# Reading a nanobody interface with a WG repeat protein

The target is a WG repeat-containing protein from Arcobacteraceae.

Target sequence: MGIGNVLEKGNLIYAYDEKNKQLFAKPFNSKNGDKLMGYTNSTVNIKKGNLVYTYDEKGKQINARPA

Starting nanobody, numbered sequentially along the chain: EVQLVESGGGLVQAGGSLRLSCAASGFTVSTNIMGWYRQAPGKQRVVVASINRFGITDYANSVKGRFTISRDNAKNTVYLQMNSLKPEDTAVYYCARLNDTLDGNYFSWGQGTQVTVSS

Structure prediction before any mutation:
């Protein structure tokens, strides 16, 4: 089941599958400059500080690169 | 009825270790996102660690490398192993069910357990 939506709620960012069931949540604070860079059916990209982290649909970090 | 019961808090010297336990009933921890939060006096309750249904863990930067969240699905229990404790870790620690759906959310909290780290 792939990623269908990604939302910030409180101090977390949640990823949901295509049936709106929660997949994972990550610490996320837009007031500190954290930014959702985008997502696909299989990845979520989040900027934190000087890095962009890529997570798979299970919430496992699969990449990190300079912003 | 959903219940979360924390235990394992106490007074410990800086550099020491504690293991917190969270016994859950009324739901299955392995199918939920579970987390530990803490609240120091006069401050907001903030997330420290979480574990999702796939076993993927996340940590606040202030505790990475020192704290480990885990679970025992047979005992329906979540743990927080706290090593290299510092005075700034002093807080009430809460176990939480963090499940949220797009249509709403289901947050449940325990009563909390006090952790005091002396210098």
């Amino acid at each position: 089941m792939g990623i269908g939506n990604v939302l910030e709620k409180g101090n977390l960012i949640y990823a949901y599958d295509e049936k709106n069931k929660q997949l994972f949540a990550k610490p996320f604070n837009s007031k500190n400059g954290d930014k959702l860079m985008g997502y696909t059916n299989s990845t979520v990209n989040i900027k934190k500080g000087n890095l962009v982290y890529t997570y798979d649909e299970k919430g496992k970090q699969i990449n990190a690169r300079p912003a | 009825e959903v219940q979360l019961v924390e235990s394992g808090g106490g007074l410990v010297q800086a550099g020491g270790s504690l293991r917190l336990s969270c016994a859950a009933s009324g739901f299955t921890v392995s199918t939920n996102i579970m987390g530990w939060y803490r609240q120091a006096p006069g401050k907001q309750r903030v997330v420290v660690a979480s574990i999702n249904r796939f076993g993927i863990t996340d940590y606040a930067n202030s505790v990475k490398g020192r704290f480990t969240i885990s679970r025992d699905n047979a005992k329906n229990t979540v743990y927080l192993q706290m090593n290299s404790l510092k005075p700034e870790d002093t807080a009430v620690y809460y176990c939480a069910r963090l499940n949220d759906t797009l249509d709403g959310n289901y947050f449940s909290w325990g009563q909390g357990t006090q952790v005091t780290v002396s210098s």

All structures and binding effects here are computed predictions rather than measurements.

## CDR3 and the neighbouring loops

Problem: Relative to the starting design, is I33L+F54R+D100T predicted to be a tighter or a looser binder?

Solution: Looser. In the starting nanobody, I33 in CDR1 rests against target Q22 and F24, and F54 in CDR2 against target K58. D100 in CDR3 forms a salt bridge with target K9 and hydrogen bonds with Y16 and Q22. The mutant cannot be placed reliably, and no single substitution can be blamed. The start remains the running best.

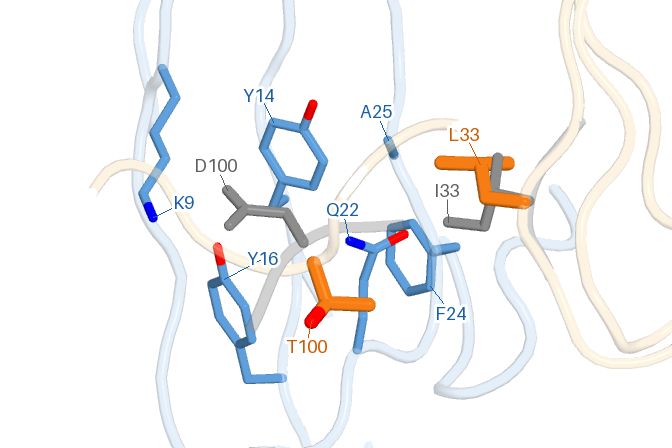
D100T and I33L overlaid on the earlier pose, with old side chains gray, new ones orange, and target residues including K9, Q22 and F24 blue. In every panel, a dashed line is a polar contact in that particular model; the text follows the consensus of the predictions, so the two can differ.

Problem: Give me a call on N105L: keep, cut, or indifferent?

Solution: Cut; predicted binding worsens. N105 in CDR3 has no consistent contact with the target in this design, and the leucine mutant has no dependable bound arrangement, so the contacts leave the loss unexplained.

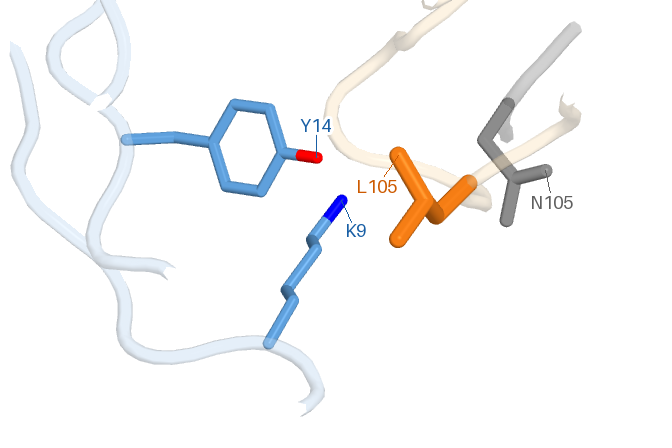
N105L beside target K9 and Y14.

Problem: Is D100S expected to make the nanobody a weaker binder?

Solution: No, a stronger one. Serine gives up the salt bridge to target K9 and the packing against K9 and Q22. It still touches target Y14 and keeps the hydrogen bond to Y16 and the backbone bond to Q22, while binder T101 gains a backbone hydrogen bond to target Y16. A smaller polar residue may let the loop settle better beside the tyrosines. D100S is carried forward in the running best.

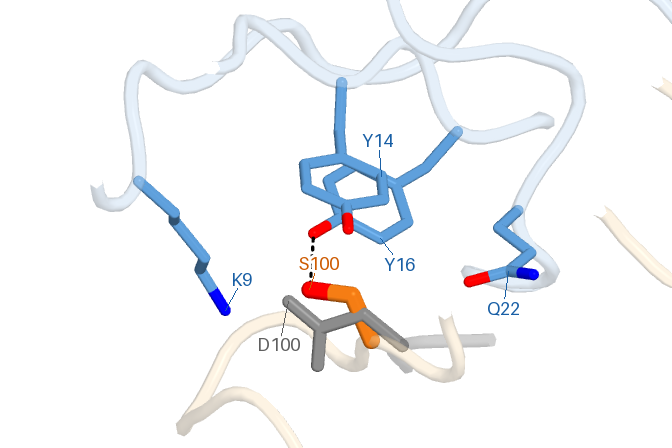
D100S among target K9, Y14, Y16 and Q22.

Problem: Describe how I56V+S100G+L102G is predicted to bind compared with the running best.

Solution: It binds more weakly in the model and is dropped. In CDR2, valine only grazes target G59 and K60, where I56 packs. In CDR3, G100 loses the hydrogen bonds to target Y16 and Q22, and G102 loses leucine's contacts with target N5, Y16 and N20. New contacts elsewhere, such as binder L98 with target L12, do not compensate. Trimming these side chains probably costs buried surface and loosens the loop.

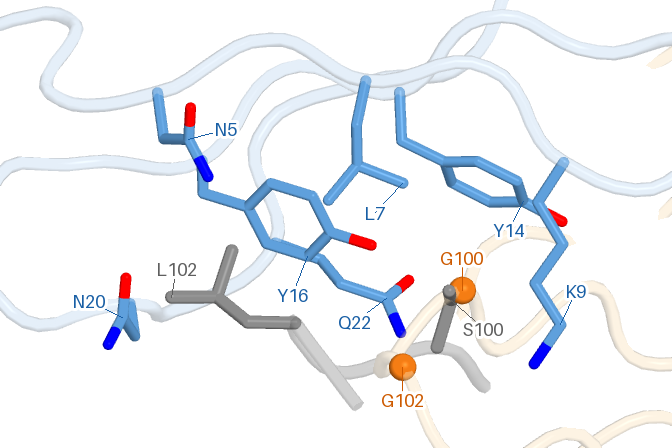
S100G and L102G near target N5, Y14, Y16, N20 and Q22.

## The base of CDR2

Problem: Is S50R modelled as a tighter or a looser binder than the running best?

Solution: Much looser, so serine stays. Binder S50 only brushes target A25, and the arginine mutant finds no convincing placement. A long, positive side chain may lack room here or be repelled by nearby target K26.

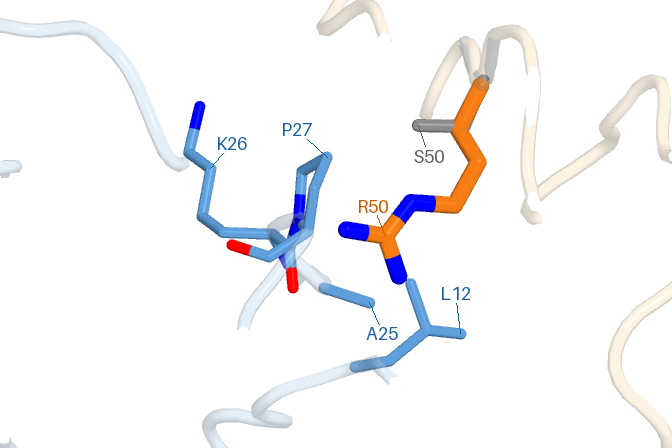
S50R overlaid on the earlier pose, with target L12, A25, K26 and P27.

## CDR3 around target K9

Problem: What is the call on N105L with S100 in place: keep, cut, or indifferent?

Solution: Keep; computed binding improves. In this background, binder N105 already lies against target K9. Leucine preserves that contact and also reaches target Y14, while binder S100 gains a hydrogen bond to target Q22. A nonpolar side chain plausibly suits the lysine's carbon chain and the tyrosine ring. The same substitution hurts alongside D100, so its value depends on position 100. The running best now carries D100S+N105L.

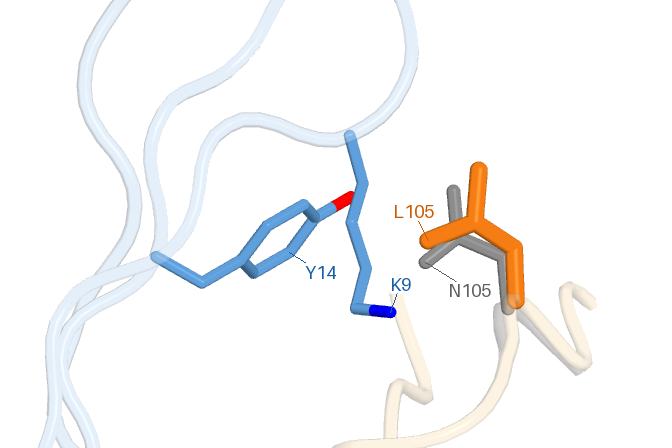
N105L with target K9 and Y14.

Problem: Is L102G predicted to weaken binding?

Solution: Yes, greatly, so leucine stays. Binder L102 nestles among target N5, L7, Y16 and N20, and its backbone hydrogen-bonds to target K9. With glycine, no reliable complex emerges. Removing the side chain likely empties this patch and makes the backbone harder to hold in position.

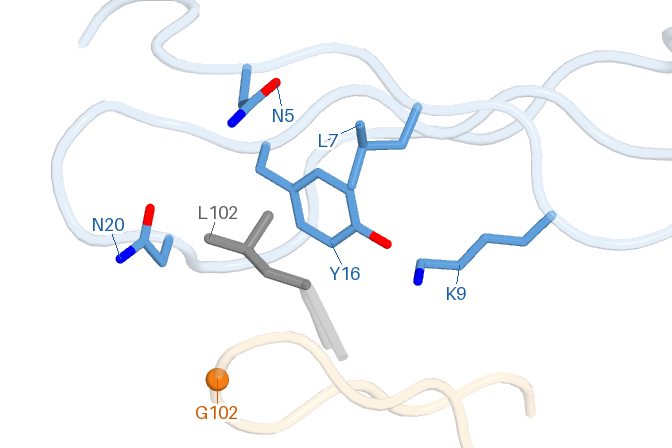
L102G overlaid on the earlier pose, with target N5, L7, K9, Y16 and N20.

## CDR2 near target K21

Problem: How does the modelled binding of R53K compare with that of the running best?

Solution: It is far weaker, and arginine is retained. Binder R53 sits near target K21, another positive charge, while the lysine mutant's placement is uncertain. Since the charge is unchanged, that contact does not explain the result. Even a conservative substitution can have a large predicted cost.

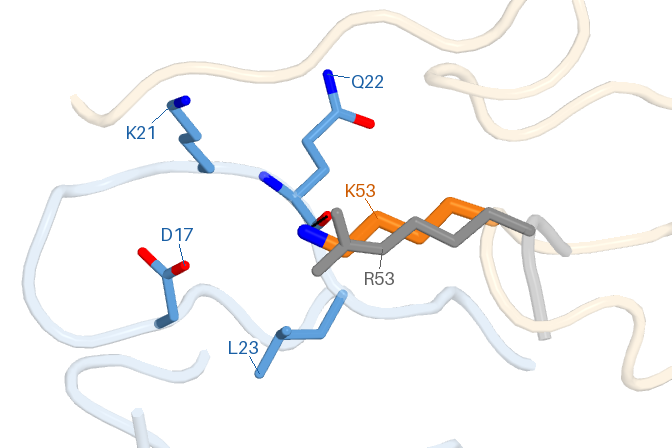
R53K near target D17, K21, Q22 and L23.

## CDR3 along the target's tyrosines

Problem: Relative to the running best, should we expect L102D to bind more tightly or more loosely?

Solution: Far more loosely, so it is discarded. Leucine's partners include target L7 and Y16, and the aspartate mutant has no trustworthy fit. Burying a carboxylate against these surfaces would strip away its water with little in return. Together with glycine, this suggests that binder position 102 needs nonpolar bulk.

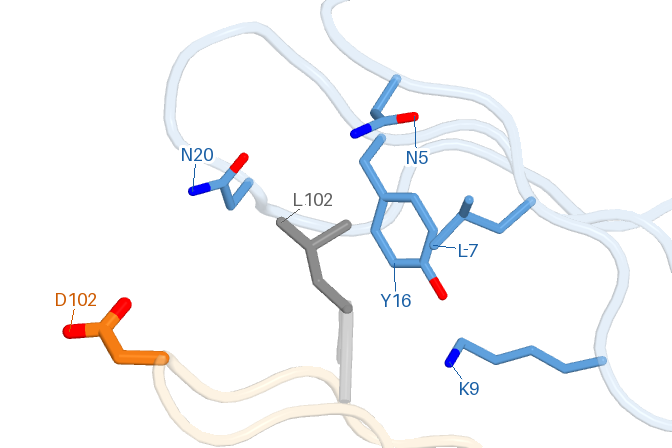
L102D overlaid on the earlier pose, with target N5, L7, K9, Y16 and N20.

Problem: Give me a call on N99R+D103S+F107H: keep, cut, or indifferent?

Solution: Keep; predicted binding improves. Binder H107 hydrogen-bonds to target Y14, where phenylalanine simply packs. Binder positions 99 and 103 only skim target Q22 and K9, respectively, before and after. Elsewhere, binder S100 gains packing against target Y16, and binder F54 loses its contact with target L23. Histidine's polar ring may suit the tyrosine hydroxyl, but no mutant isolates that effect. All three substitutions join the running best.

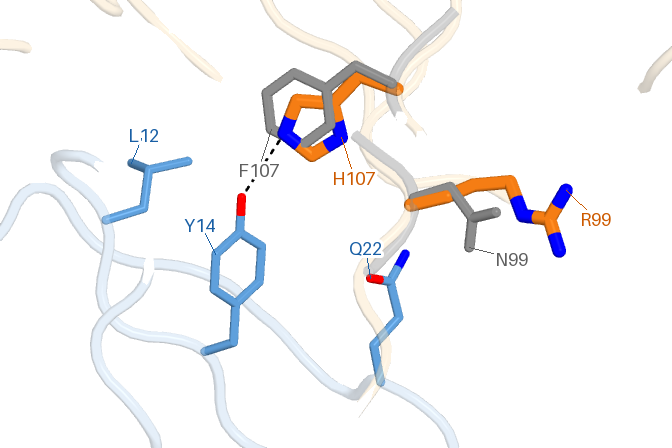
F107H and N99R with target L12, Y14 and Q22.

Problem: Does L98R make this nanobody a weaker binder in the model?

Solution: Yes, much weaker, so it is rejected. Binder L98 hydrogen-bonds to target Q22 through its backbone, and the mutant cannot be positioned with confidence. Arginine could in principle make the same bond, so the trouble may be that its size or charge disturbs the base of CDR3.

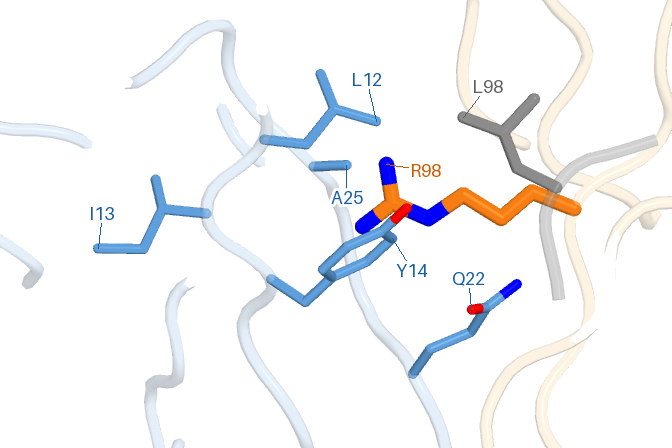
L98R overlaid on the earlier pose, near target L12, Y14 and Q22.

Problem: Describe the expected binding of L102G+L105D+H107D compared with the running best.

Solution: It is expected to be far weaker, and none of the substitutions is kept. All three positions lose stable contact: 102 with the patch around target L7 and Y16, 105 with target K9 and Y14, and 107 with target Y14. Binder D105 forms no lasting salt bridge with target K9. L102G is very damaging alone in an earlier background, so the aspartates' share is unclear.

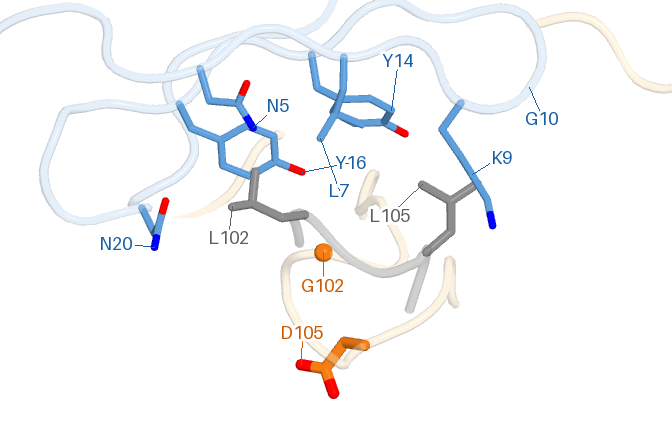
L102G and L105D near target L7, K9, Y14 and Y16.

## CDR1 and CDR3 around target Q22

Problem: Is I33F computed to be a tighter or a looser binder than the running best?

Solution: Much looser, so isoleucine stays. Binder I33 fits against target Q22 and F24, whereas phenylalanine leaves both and meets A25. Binder F54 regains contact with target L23 without rescuing the mutant. The rigid ring probably has the wrong size or shape for the space that isoleucine fills.

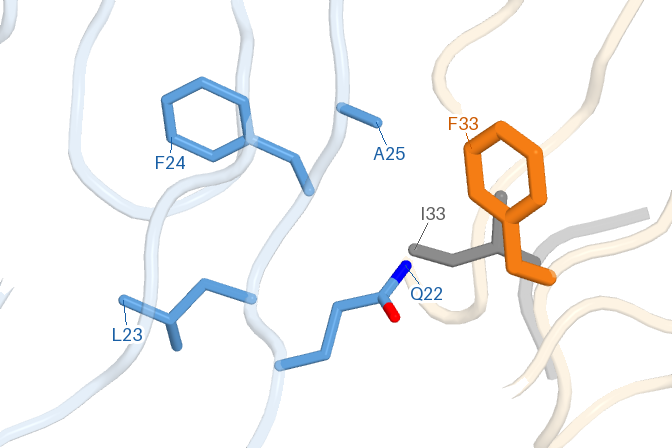
I33F beside target Q22, L23, F24 and A25.

Problem: What is the call on S100T: keep, cut, or indifferent?

Solution: Cut; modelled binding worsens sharply. Threonine retains the contact with target Y14 and the hydrogen bonds to Y16 and Q22. It adds another bond to target Q22 and trades packing on Y16 for K9. These contacts do not readily explain so large a loss. Both aspartate and threonine at binder position 100 press against target K9 and fare worse than serine, hinting that extra bulk is unwelcome.

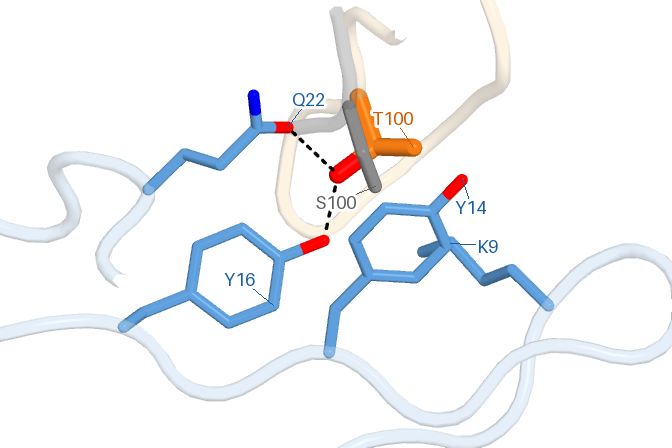
S100T among target K9, Y14, Y16 and Q22.

## Across the binding loops

Problem: Is I33F+G104W+L105H predicted to weaken binding?

Solution: Yes, by a wide margin, and the running best stands. Binder F33 again swaps target Q22 and F24 for A25. W104 finds no steady partner, where glycine grazes target K9. H105 keeps leucine's contacts with target K9 and Y14 and adds a hydrogen bond to Y16, but binder S100 stops packing against both target tyrosines. Since I33F alone is very costly, the other substitutions cannot be judged separately.

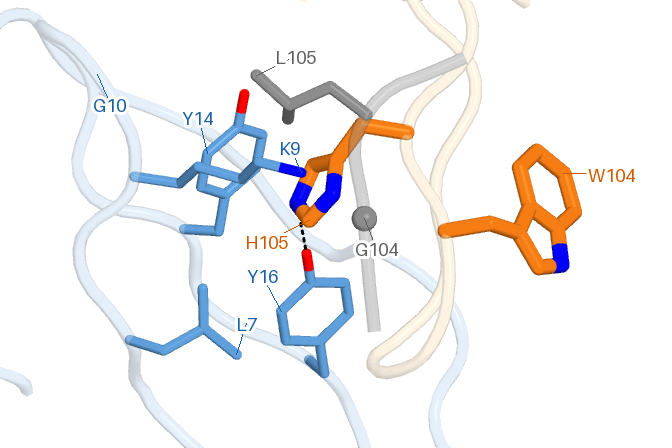
L105H and G104W near target K9, Y14 and Y16.

Problem: Describe how F54L+R99Y+S103E is modelled to bind compared with the running best.

Solution: Its predicted binding is far weaker, so it is set aside. Binder F54 lies against target K58, while R99 and S103 make only glancing contact with target Q22 and K9. The mutant yields no credible bound arrangement. Losing an aromatic face against the lysine may matter, but the three effects cannot be separated.

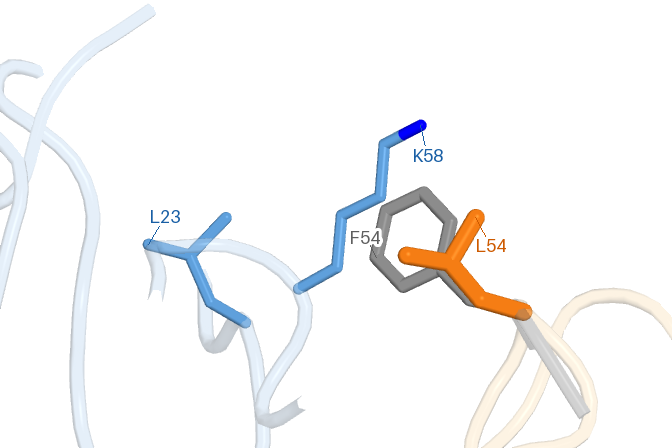
F54L overlaid on the earlier pose, with target L23 and K58.

## The whole interface

The best design overall carries N99R+D100S+D103S+N105L+F107H. It is predicted to bind far better than the start, and its interface is modelled with confidence.

Final sequence: EVQLVESGGGLVQAGGSLRLSCAASGFTVSTNIMGWYRQAPGKQRVVVASINRFGITDYANSVKGRFTISRDNAKNTVYLQMNSLKPEDTAVYYCARLRSTLSGLYHSWGQGTQVTVSS

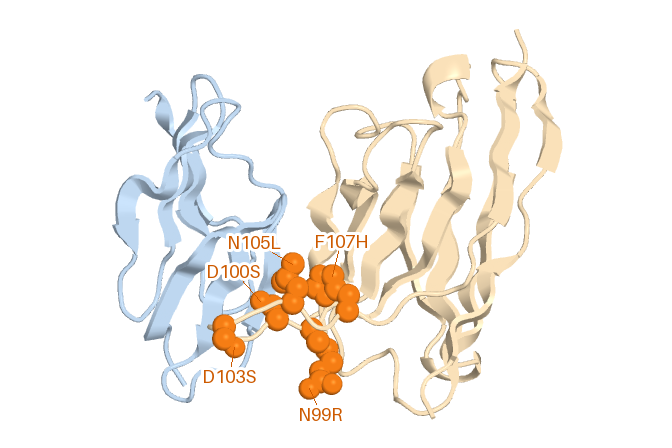
The final complex, with the target pale blue, the binder pale orange and side chains that differ from the start as orange spheres.

The predictions favor a CDR3 fitted closely around target Y14 and Y16. Binder position 100 does best with small, polar serine, and 102 with leucine against target L7 and Y16. Leucine at 105 spans target K9 and Y14, helping once S100 is present. H107 offers target Y14 a hydrogen bond, though its benefit is seen only together with R99 and S103. Backbone bonds from binder L98, S100, T101 and L102 further anchor the loop.

Outside CDR3, the favored design keeps branched, nonpolar I33 against target Q22 and F24, along with binder S50 and R53. Binder N52, F54 and I56 engage the target's K58 to K60 loop, D58 pairs with target K26, and framework V47 covers target L12, although none of these five is varied alone.

The predictions argue against arginine at binder positions 50 and 98, lysine at 53, phenylalanine at 33, aspartate or threonine at 100, and glycine or aspartate at 102. Around target K9, they favor side chains of fitting size and shape over an opposing charge.